# Designing a minibinder against a DUF3421 domain-containing protein from Polyangium

This site asks a binder to satisfy exposed backbone along a strand while accommodating acidic, basic and hydrophobic side chains close together. The target is a DUF3421 domain-containing protein from Polyangium, possibly a single domain of it. All structures here are computed, and each gain or loss in binding is a prediction that no measurement has checked.

Target sequence: MLKRVQRKLAVGFALLSGMVASGLALRSAIALPEGFSWVFGTNGYVPPGAIPGGSEPGRILYICHGWYQGGLHPGKIVGANCNIGWGGREVLLNAYEVLVGDQWRVQWIDASHGVVPEGAVSGGYEPGRPNLYICRAQYRGWQPGKIVGENCNFGYGGEEKLSVYYQVLTANE

Starting binder: EELEAYAPTTDTSEIRQILRAAGYLTDDDEDDPDNPVIITVGRENDDPDAVTYRVTIEQGPSVRTIRLRIRRR

This is the structural model for those sequences.
Amino acid sequence: MLKRVQRKLAVGFALLSGMVASGLALRSAIALPEGFSWVFGTNGYVPPGAIPGGSEPGRILYICHGWYQGGLHPGKIVGANCNIGWGGREVLLNAYEVLVGDQWRVQWIDASHGVVPEGAVSGGYEPGRPNLYICRAQYRGWQPGKIVGENCNFGYGGEEKLSVYYQVLTANE
Amino acid sequence: EELEAYAPTTDTSEIRQILRAAGYLTDDDEDDPDNPVIITVGRENDDPDAVTYRVTIEQGPSVRTIRLRIRRR
């Protein structure tokens, strides 16, 4: 019971009476800064106001997250899917949520070796990791992903890429 | 080349530490922001307590591929 609750109370956050056992309360406790939201999509839909996370030839890579294997994982919209890196694979999720908000209010901060700067935006969670902070790494364009251990992990080419140098999405309240 | 390791989990978060411990990555390799190391992981096989990955270590023109079997301790 120790510090998890107090960390979530760090705060200015959703005052939901969340059920910690469901994991839903954790998502609410680390909710987005005011003015940002996750908007449901399928089949490649990208809503108005989607925040670009990067690019590659011929497309903008919008930031998304989707449910997989008991976690909620950030990634990038490619074609009809939110593509995430997980378990040595690029996983293609046809149902997802897209990060929407005022892109004027976000910054991409250089970081490395697992460092998460102040103001980092959490894009999800998984068992054992209550926050999967949104990052991007340079690999044939800026590739959105999630901070896991020392790396920004992202899907690419059917596989999972791990980069120790990355940028972290941050937002001012 | 094949490498076998034991770790608390079989997920990809263990891979960089395992490579470092086995001498496939040095501090000099990892501390060069102008020439970063990109690790590519492909899942090959798994069973209840072990996963085999194909791991490619890419740094500039240098490419090195190993097979890494991680067993849950």
């Amino acid at each position: 019971m120790l510090k998890r609750v107090q960390r979530k109370l760090a705060v200015g956050f959703a005052l939901l009476s969340g059920m910690v056992a469901s994991g839903l309360a954790l998502r609410s406790a680390i909710a987005l800064p005011e003015g940002f939201s996750w908007v449901f999509g399928t089949n490649g839909y990208v809503p108005p106001g989607a925040i670009p996370g990067g690019s590659e030839p011929g497309r903008i890579l919008y930031i998304c997250h989707g449910w997989y294997q008991g976690g909620l994982h950030p990634g990038k919209i490619v074609g009809a899917n939110c593509n995430i890196g997980w378990g040595g694979r690029e996983v293609l999720l046809n149902a997802y949520e897209v990060l929407v908000g005022d892109q004027w209010r976000v910054q991409w901060i250089d970081a490395s070796h697992g460092v998460v700067p102040e103001g980092a935006v959490s894009g999800g969670y998984e068992p054992g990791r209550p926050n999967l902070y949104i990052c991007r790494a340079q690999y044939r364009g800026w590739q959105p992903g999630k901070i896991v251990g020392e790396n920004c992990n992202f899907g690419y080419g059917g596989e999972e890429k791990l980069s120790v140098y990355y940028q972290v999405l941050t937002a001012n309240e | 080349e094949e490498l076998e390791a034991y770790a608390p989990t079989t997920d990809t978060s263990e891979i960089r530490q395992i490579l470092r411990a086995a001498g496939y990555l040095t501090d000099d390799d990892e501390d060069d922001p102008d020439n970063p190391v990109i690790i590519t992981v492909g899942r090959e096989n798994d069973d209840p307590d072990a996963v085999t990955y194909r791991v490619t270590i890419e740094q500039g023109p240098s490419v090195r591929t190993i097979r890494l079997r991680i067993r849950r301790r």

The binder's second strand pairs with the target backbone at G88, E160 and L162, flanked by contacts from two helices. Every substitution is in the binder, and each variant is built on and compared with the baseline, the best design so far.

## 1. R43L

R43L is predicted to boost binding. The arginine, on the second strand, lies close to target R89. Leucine keeps the backbone hydrogen bond to target G88 and still rests against R89, so the likely benefit is relief of charge repulsion. This becomes the baseline.

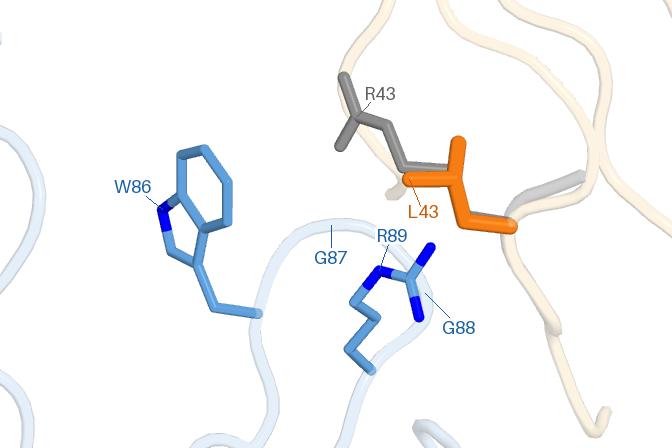
R43L beside target G88 and R89, with the old side chain gray, the new one orange and target residues blue. Here and below, any dashes link polar atoms that lie close in one sampled model; a bond that most other predictions lack is treated as absent in the text.

## 2. E30I, P33F, I39L

This trio is predicted to diminish binding sharply. In the baseline, binder E30 and P33 engage target Y165, while I39 pairs with target L162. The variant has no reliable docked structure, so the contacts cannot explain the loss.

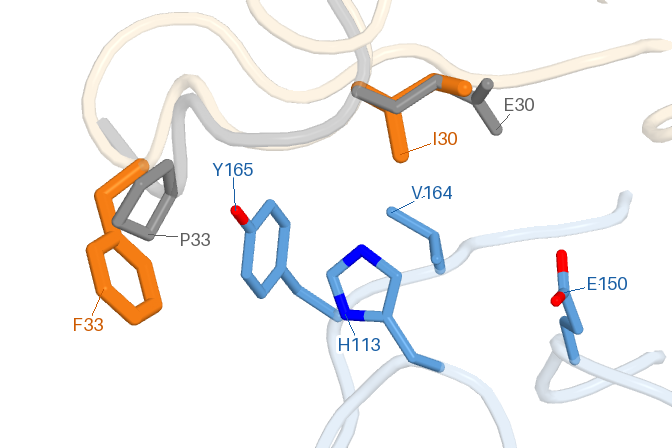
E30I and P33F with target H113, E150, V164 and Y165.

## 3. R16S, E30A, D31V

The predicted effect is strongly negative. In the first helix, S16 still hydrogen-bonds to target N151 but lacks arginine's packing against E150 and V164. In the second, A30 loses steady contact, and V31 trades a hydrogen bond to target H113 for packing on Y165. The binder shifts, and no single cause can be isolated.

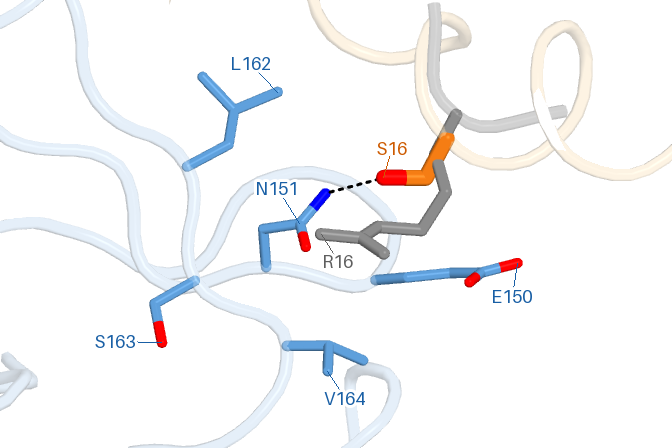
R16S with target E150, N151 and V164.

## 4. S13D, R73L

Together these are predicted to diminish binding greatly. D13, in the first helix, replaces a hydrogen bond to target R129 with a salt bridge. However, binder D11 loses its own bridge to R129, and T12 lets go of target E160. Position 73 makes no steady contact either way.

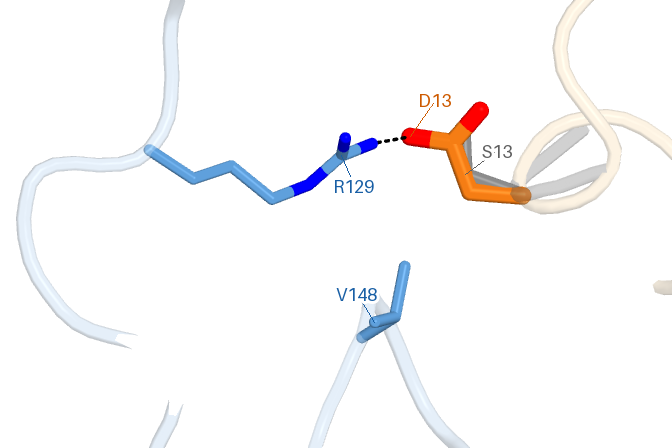
S13D with target R129 and V148, the old binder superimposed on the new pose.

## 5. D11Y, D31Q

For this pair, the predicted effect is positive. Loop residue 11 gives up its salt bridge to target R129 without finding a steady replacement, and Q31 keeps the hydrogen bond to target H113. These contacts do not explain the gain. Both substitutions carry forward.

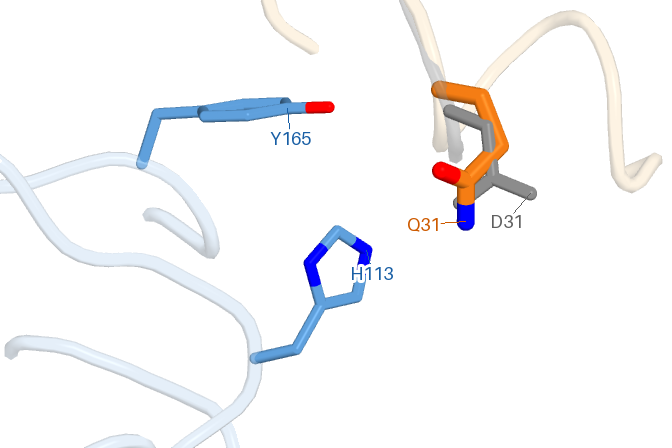
D31Q with target H113 and Y165.

## 6. D32S, Y53F, R54V

These substitutions are predicted to diminish binding substantially. Positions 32 and 53 only graze the target before and after. The clearest loss is the third strand's salt bridge from R54 to target E159, which valine cannot form. That is a plausible cause, though the binder also moves.

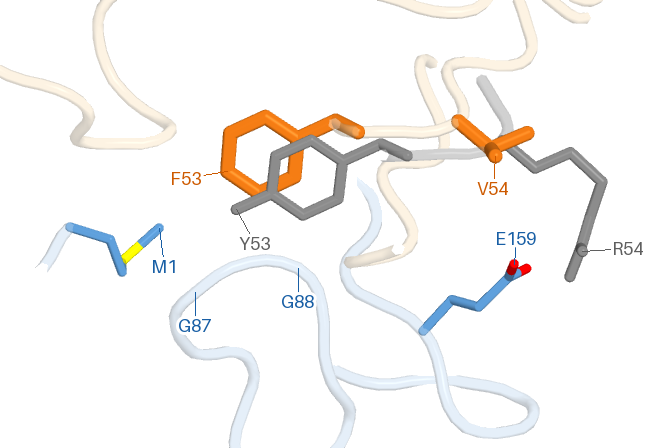
Y53F and R54V with target G87, G88 and E159.

## 7. G42D

G42D alone has a strongly negative predicted effect. The second-strand glycine sits at the margin of target G88 and E159. The variant does not dock convincingly, but placing a carboxylate near E159 would be expected to cause repulsion.

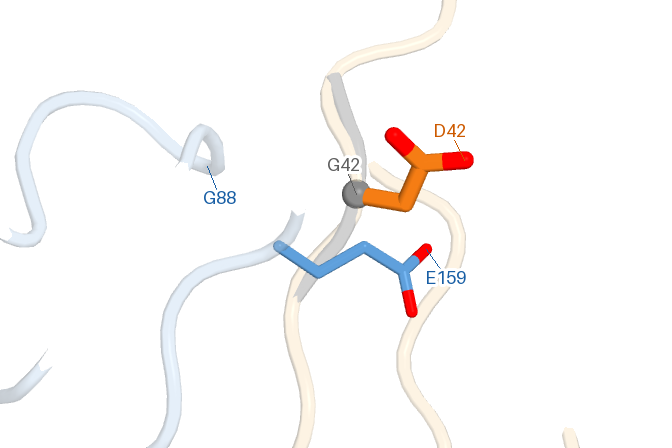
G42D with target G88 and E159, the variant superimposed on the earlier design's pose.

## 8. L43F

Predicted binding is essentially unchanged by L43F. Phenylalanine retains the backbone bond and packs against target G88 as well as R89. This suggests that shedding the positive charge matters more than the size of the hydrophobic replacement. Leucine stays.

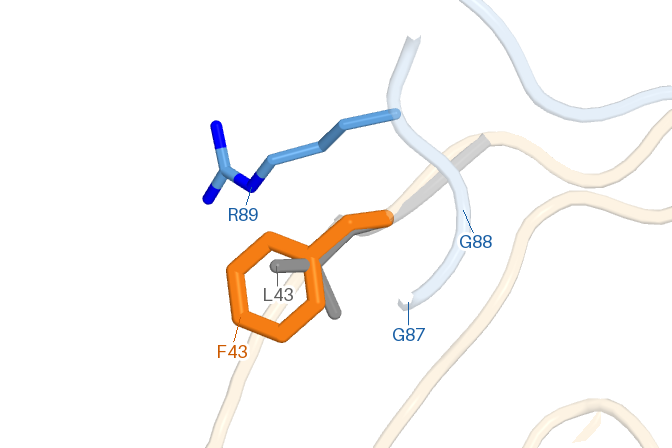
L43F with target G87, G88 and R89.

## 9. T12S

T12S is predicted to diminish binding. Threonine, in the first helix, nestles against target G87 and E160 and hydrogen-bonds to E160. Serine bonds to target R129 instead. Binder Y11 gains contacts with target G87 and G88, but V41 loses its packing on L162. Threonine's methyl group may help seat the helix.

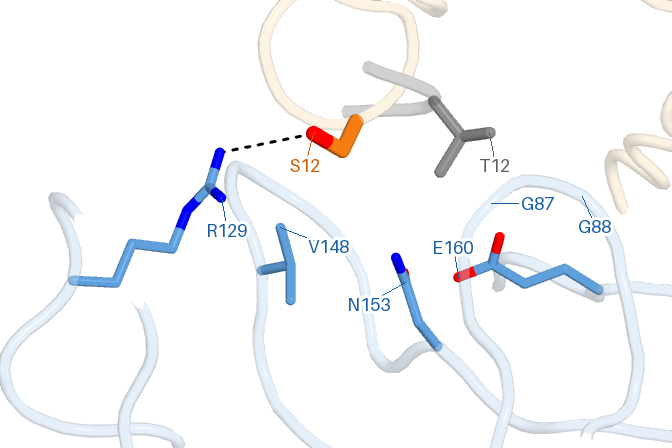
T12S with target G87, R129 and E160.

## 10. G42R, I57K, E58D

This combination is predicted to boost binding. R42 packs against target E159 and forms a salt bridge with it. On the third strand, position 57 still has no steady contact and 58 only brushes target Y139. The binder shifts, taking E30 away from like-charged target E150 and from H113. The new bridge is an appealing explanation given G42D, but it is not isolated. All three join the baseline.

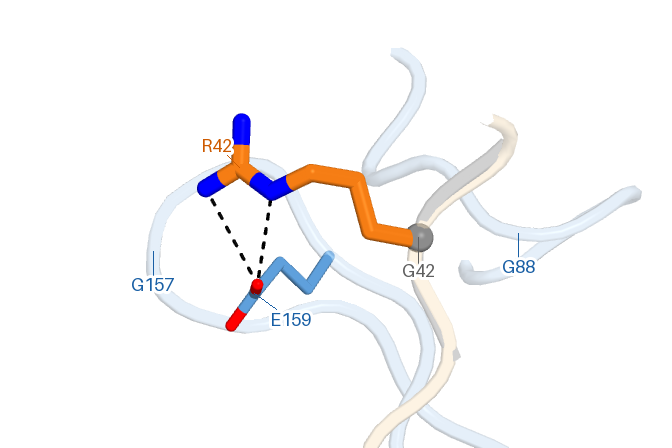
G42R with target G88, G157 and E159.

## 11. Y6D, T12S, Y53F

Here the predicted effect is large and negative. S12 loses threonine's hold on target G87 and E160, F53 settles against G88, and loop position 6 remains without steady contact. Binder R16 also loses its packing on target E150, and R54 its bridge to E159. T12S probably contributes, given its result alone.

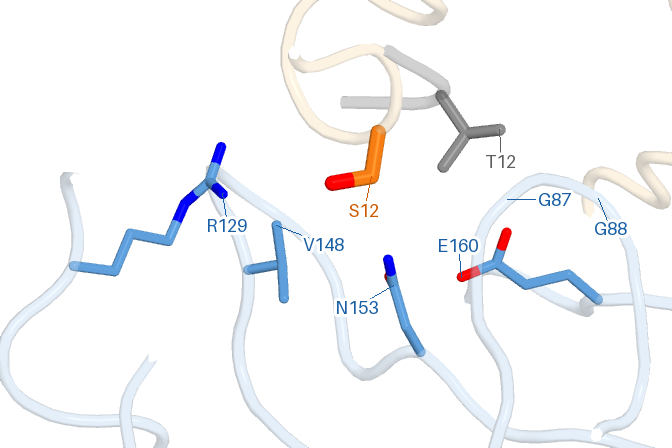
T12S with target G87, V148, N153 and E160.

## 12. E30H, P33A, I39V

The set is predicted to diminish binding markedly. H30 loses glutamate's packing on target V164 and the backbone bond to Y165, although A33 still touches Y165. V39 keeps its backbone pairing with target L162, but the shorter side chain no longer packs there. The R54 bridge also disappears, leaving several possible causes.

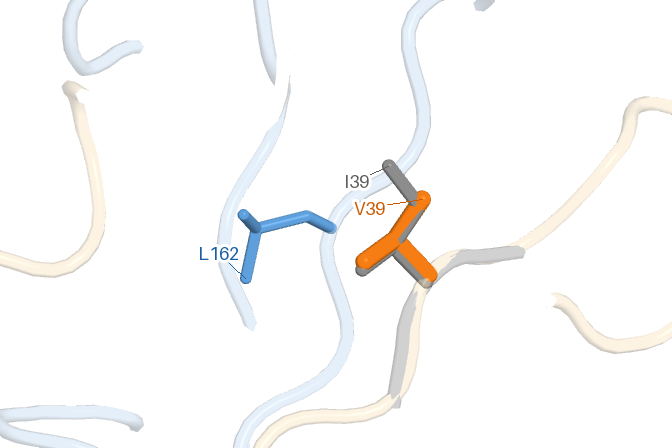
I39V with target L162.

## 13. R16Q, I38L, Y53M

A strongly negative effect is predicted for this variant. L38 preserves the second strand's packing on target Y139, K161 and S163, and M53 stays peripheral. Q16, like serine earlier, bonds to target N151 without packing on E150 and V164, suggesting that arginine's reach matters. The binder also shifts, losing the R54 bridge and bringing E30 back near E150.

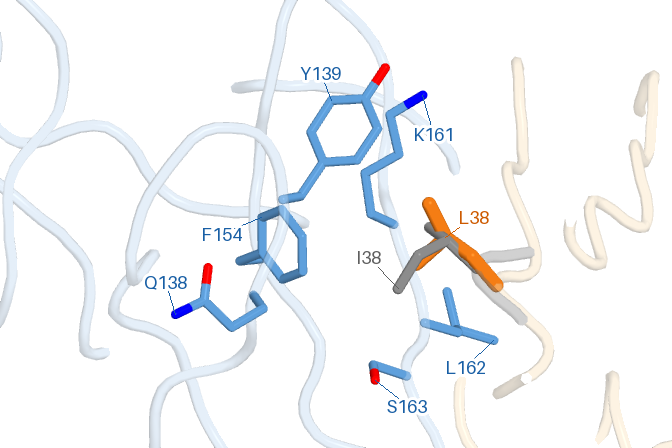
I38L with target Y139, K161 and S163.

## 14. S13D, D58E

The pair is predicted to diminish binding. Two faint contacts become a salt bridge from D13 to target R129 and a hydrogen bond from E58 to target Y139, while L43 loses packing on target G88. The contacts do not readily account for this result.

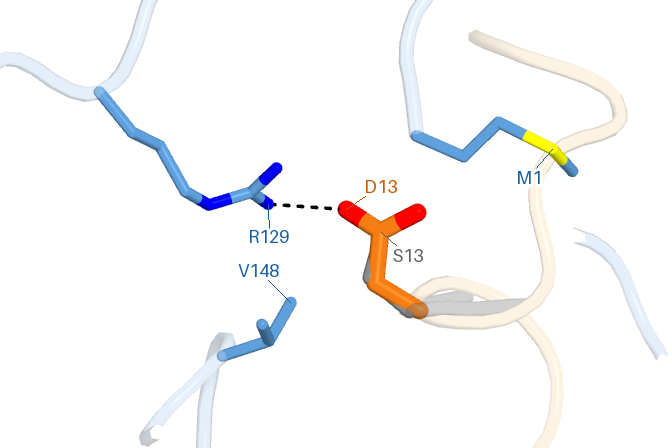
S13D with target R129 and V148.

## 15. I39G, T40L, R42H

These second-strand changes are predicted to diminish binding severely. The strand appears to slip by one residue: L40 takes up V41's pairing with target E160, and H42 takes up L43's with G88. Position 39 no longer pairs with target L162, and the side-chain bonds from 40 to K161 and from 42 to E159 vanish. Glycine's flexibility may encourage the slip.

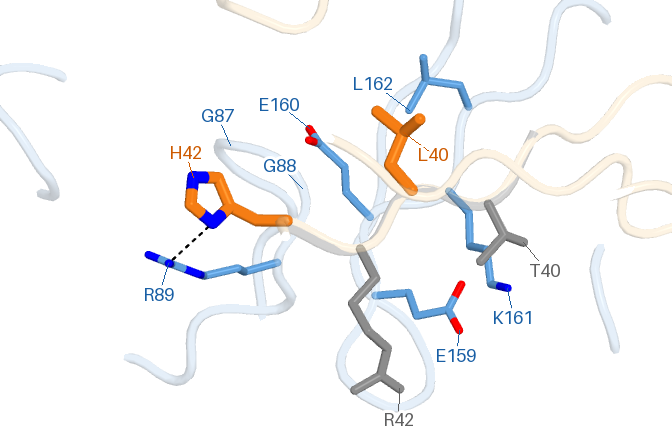
T40L and R42H with target G88, E159, E160, K161 and L162.

## 16. L3I, T12S

The predicted effect of these two is negative. Position 3, on the first strand, has no steady contact in either form. S12 rests on target V148 rather than G87 and E160, while I39's packing and R54's bridge are lost. Serine finds different partners across variants, consistent with threonine acting as an anchor.

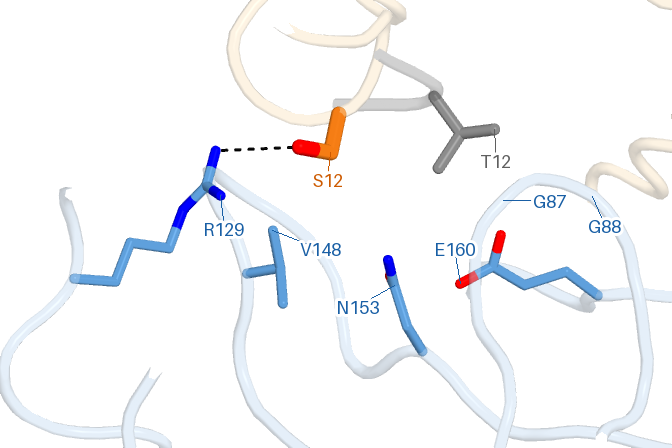
T12S with target G87, V148 and E160.

## 17. S13D

On its own, S13D is predicted to diminish binding. Where serine only skims target R129 and V148, aspartate packs against R129 and bridges to it, but binder R54 loses its bridge to target E159. Each S13D variant gives up a contact elsewhere, so engaging R129 from here may strain the overall fit.

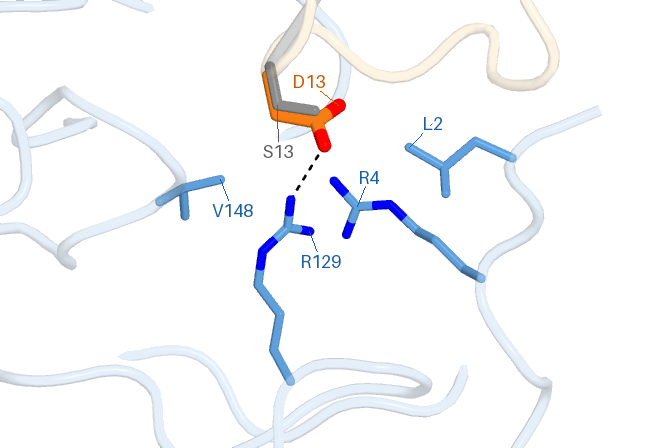
S13D with target R129 and V148.

## What this target wants from a binder

The best design is variant 10, carrying D11Y, D31Q, G42R, R43L, I57K and E58D. It is predicted to bind far better than the start, with a confidently modelled interface.

Final binder: EELEAYAPTTYTSEIRQILRAAGYLTDDDEQDPDNPVIITVRLENDDPDAVTYRVTKDQGPSVRTIRLRIRRR

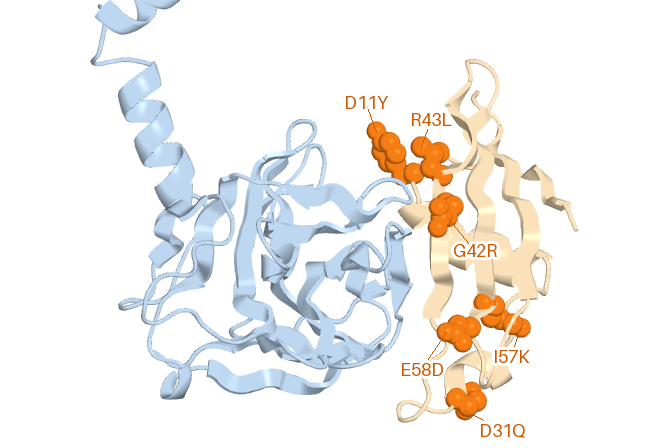
The final complex, with the target pale blue, the binder pale orange and side chains that differ from the start as orange spheres.

The predictions favor a strand held in register, with binder I39, V41 and L43 pairing with target L162, E160 and G88. Along it, I38 and I39 supply hydrophobic packing and T40 hydrogen-bonds to target K161. Position 43 suits leucine or phenylalanine beside target R89, and target E159 appears to prefer positive partners, here R42 and R54.

Around the strand, the predictions favor threonine at 12 against target G87 and E160, a long arginine at 16 across E150, N151 and V164, and keeping E30 and P33 against Y165. Support for 16, 30, 33, 38–40, R42 and R54 is less direct, since it comes from combined substitutions.

They disfavor arginine at 43, aspartate at 42 or 13, and serine at 12. A new salt bridge is no guarantee of better predicted binding, so check what the rest of the interface gives up to make it.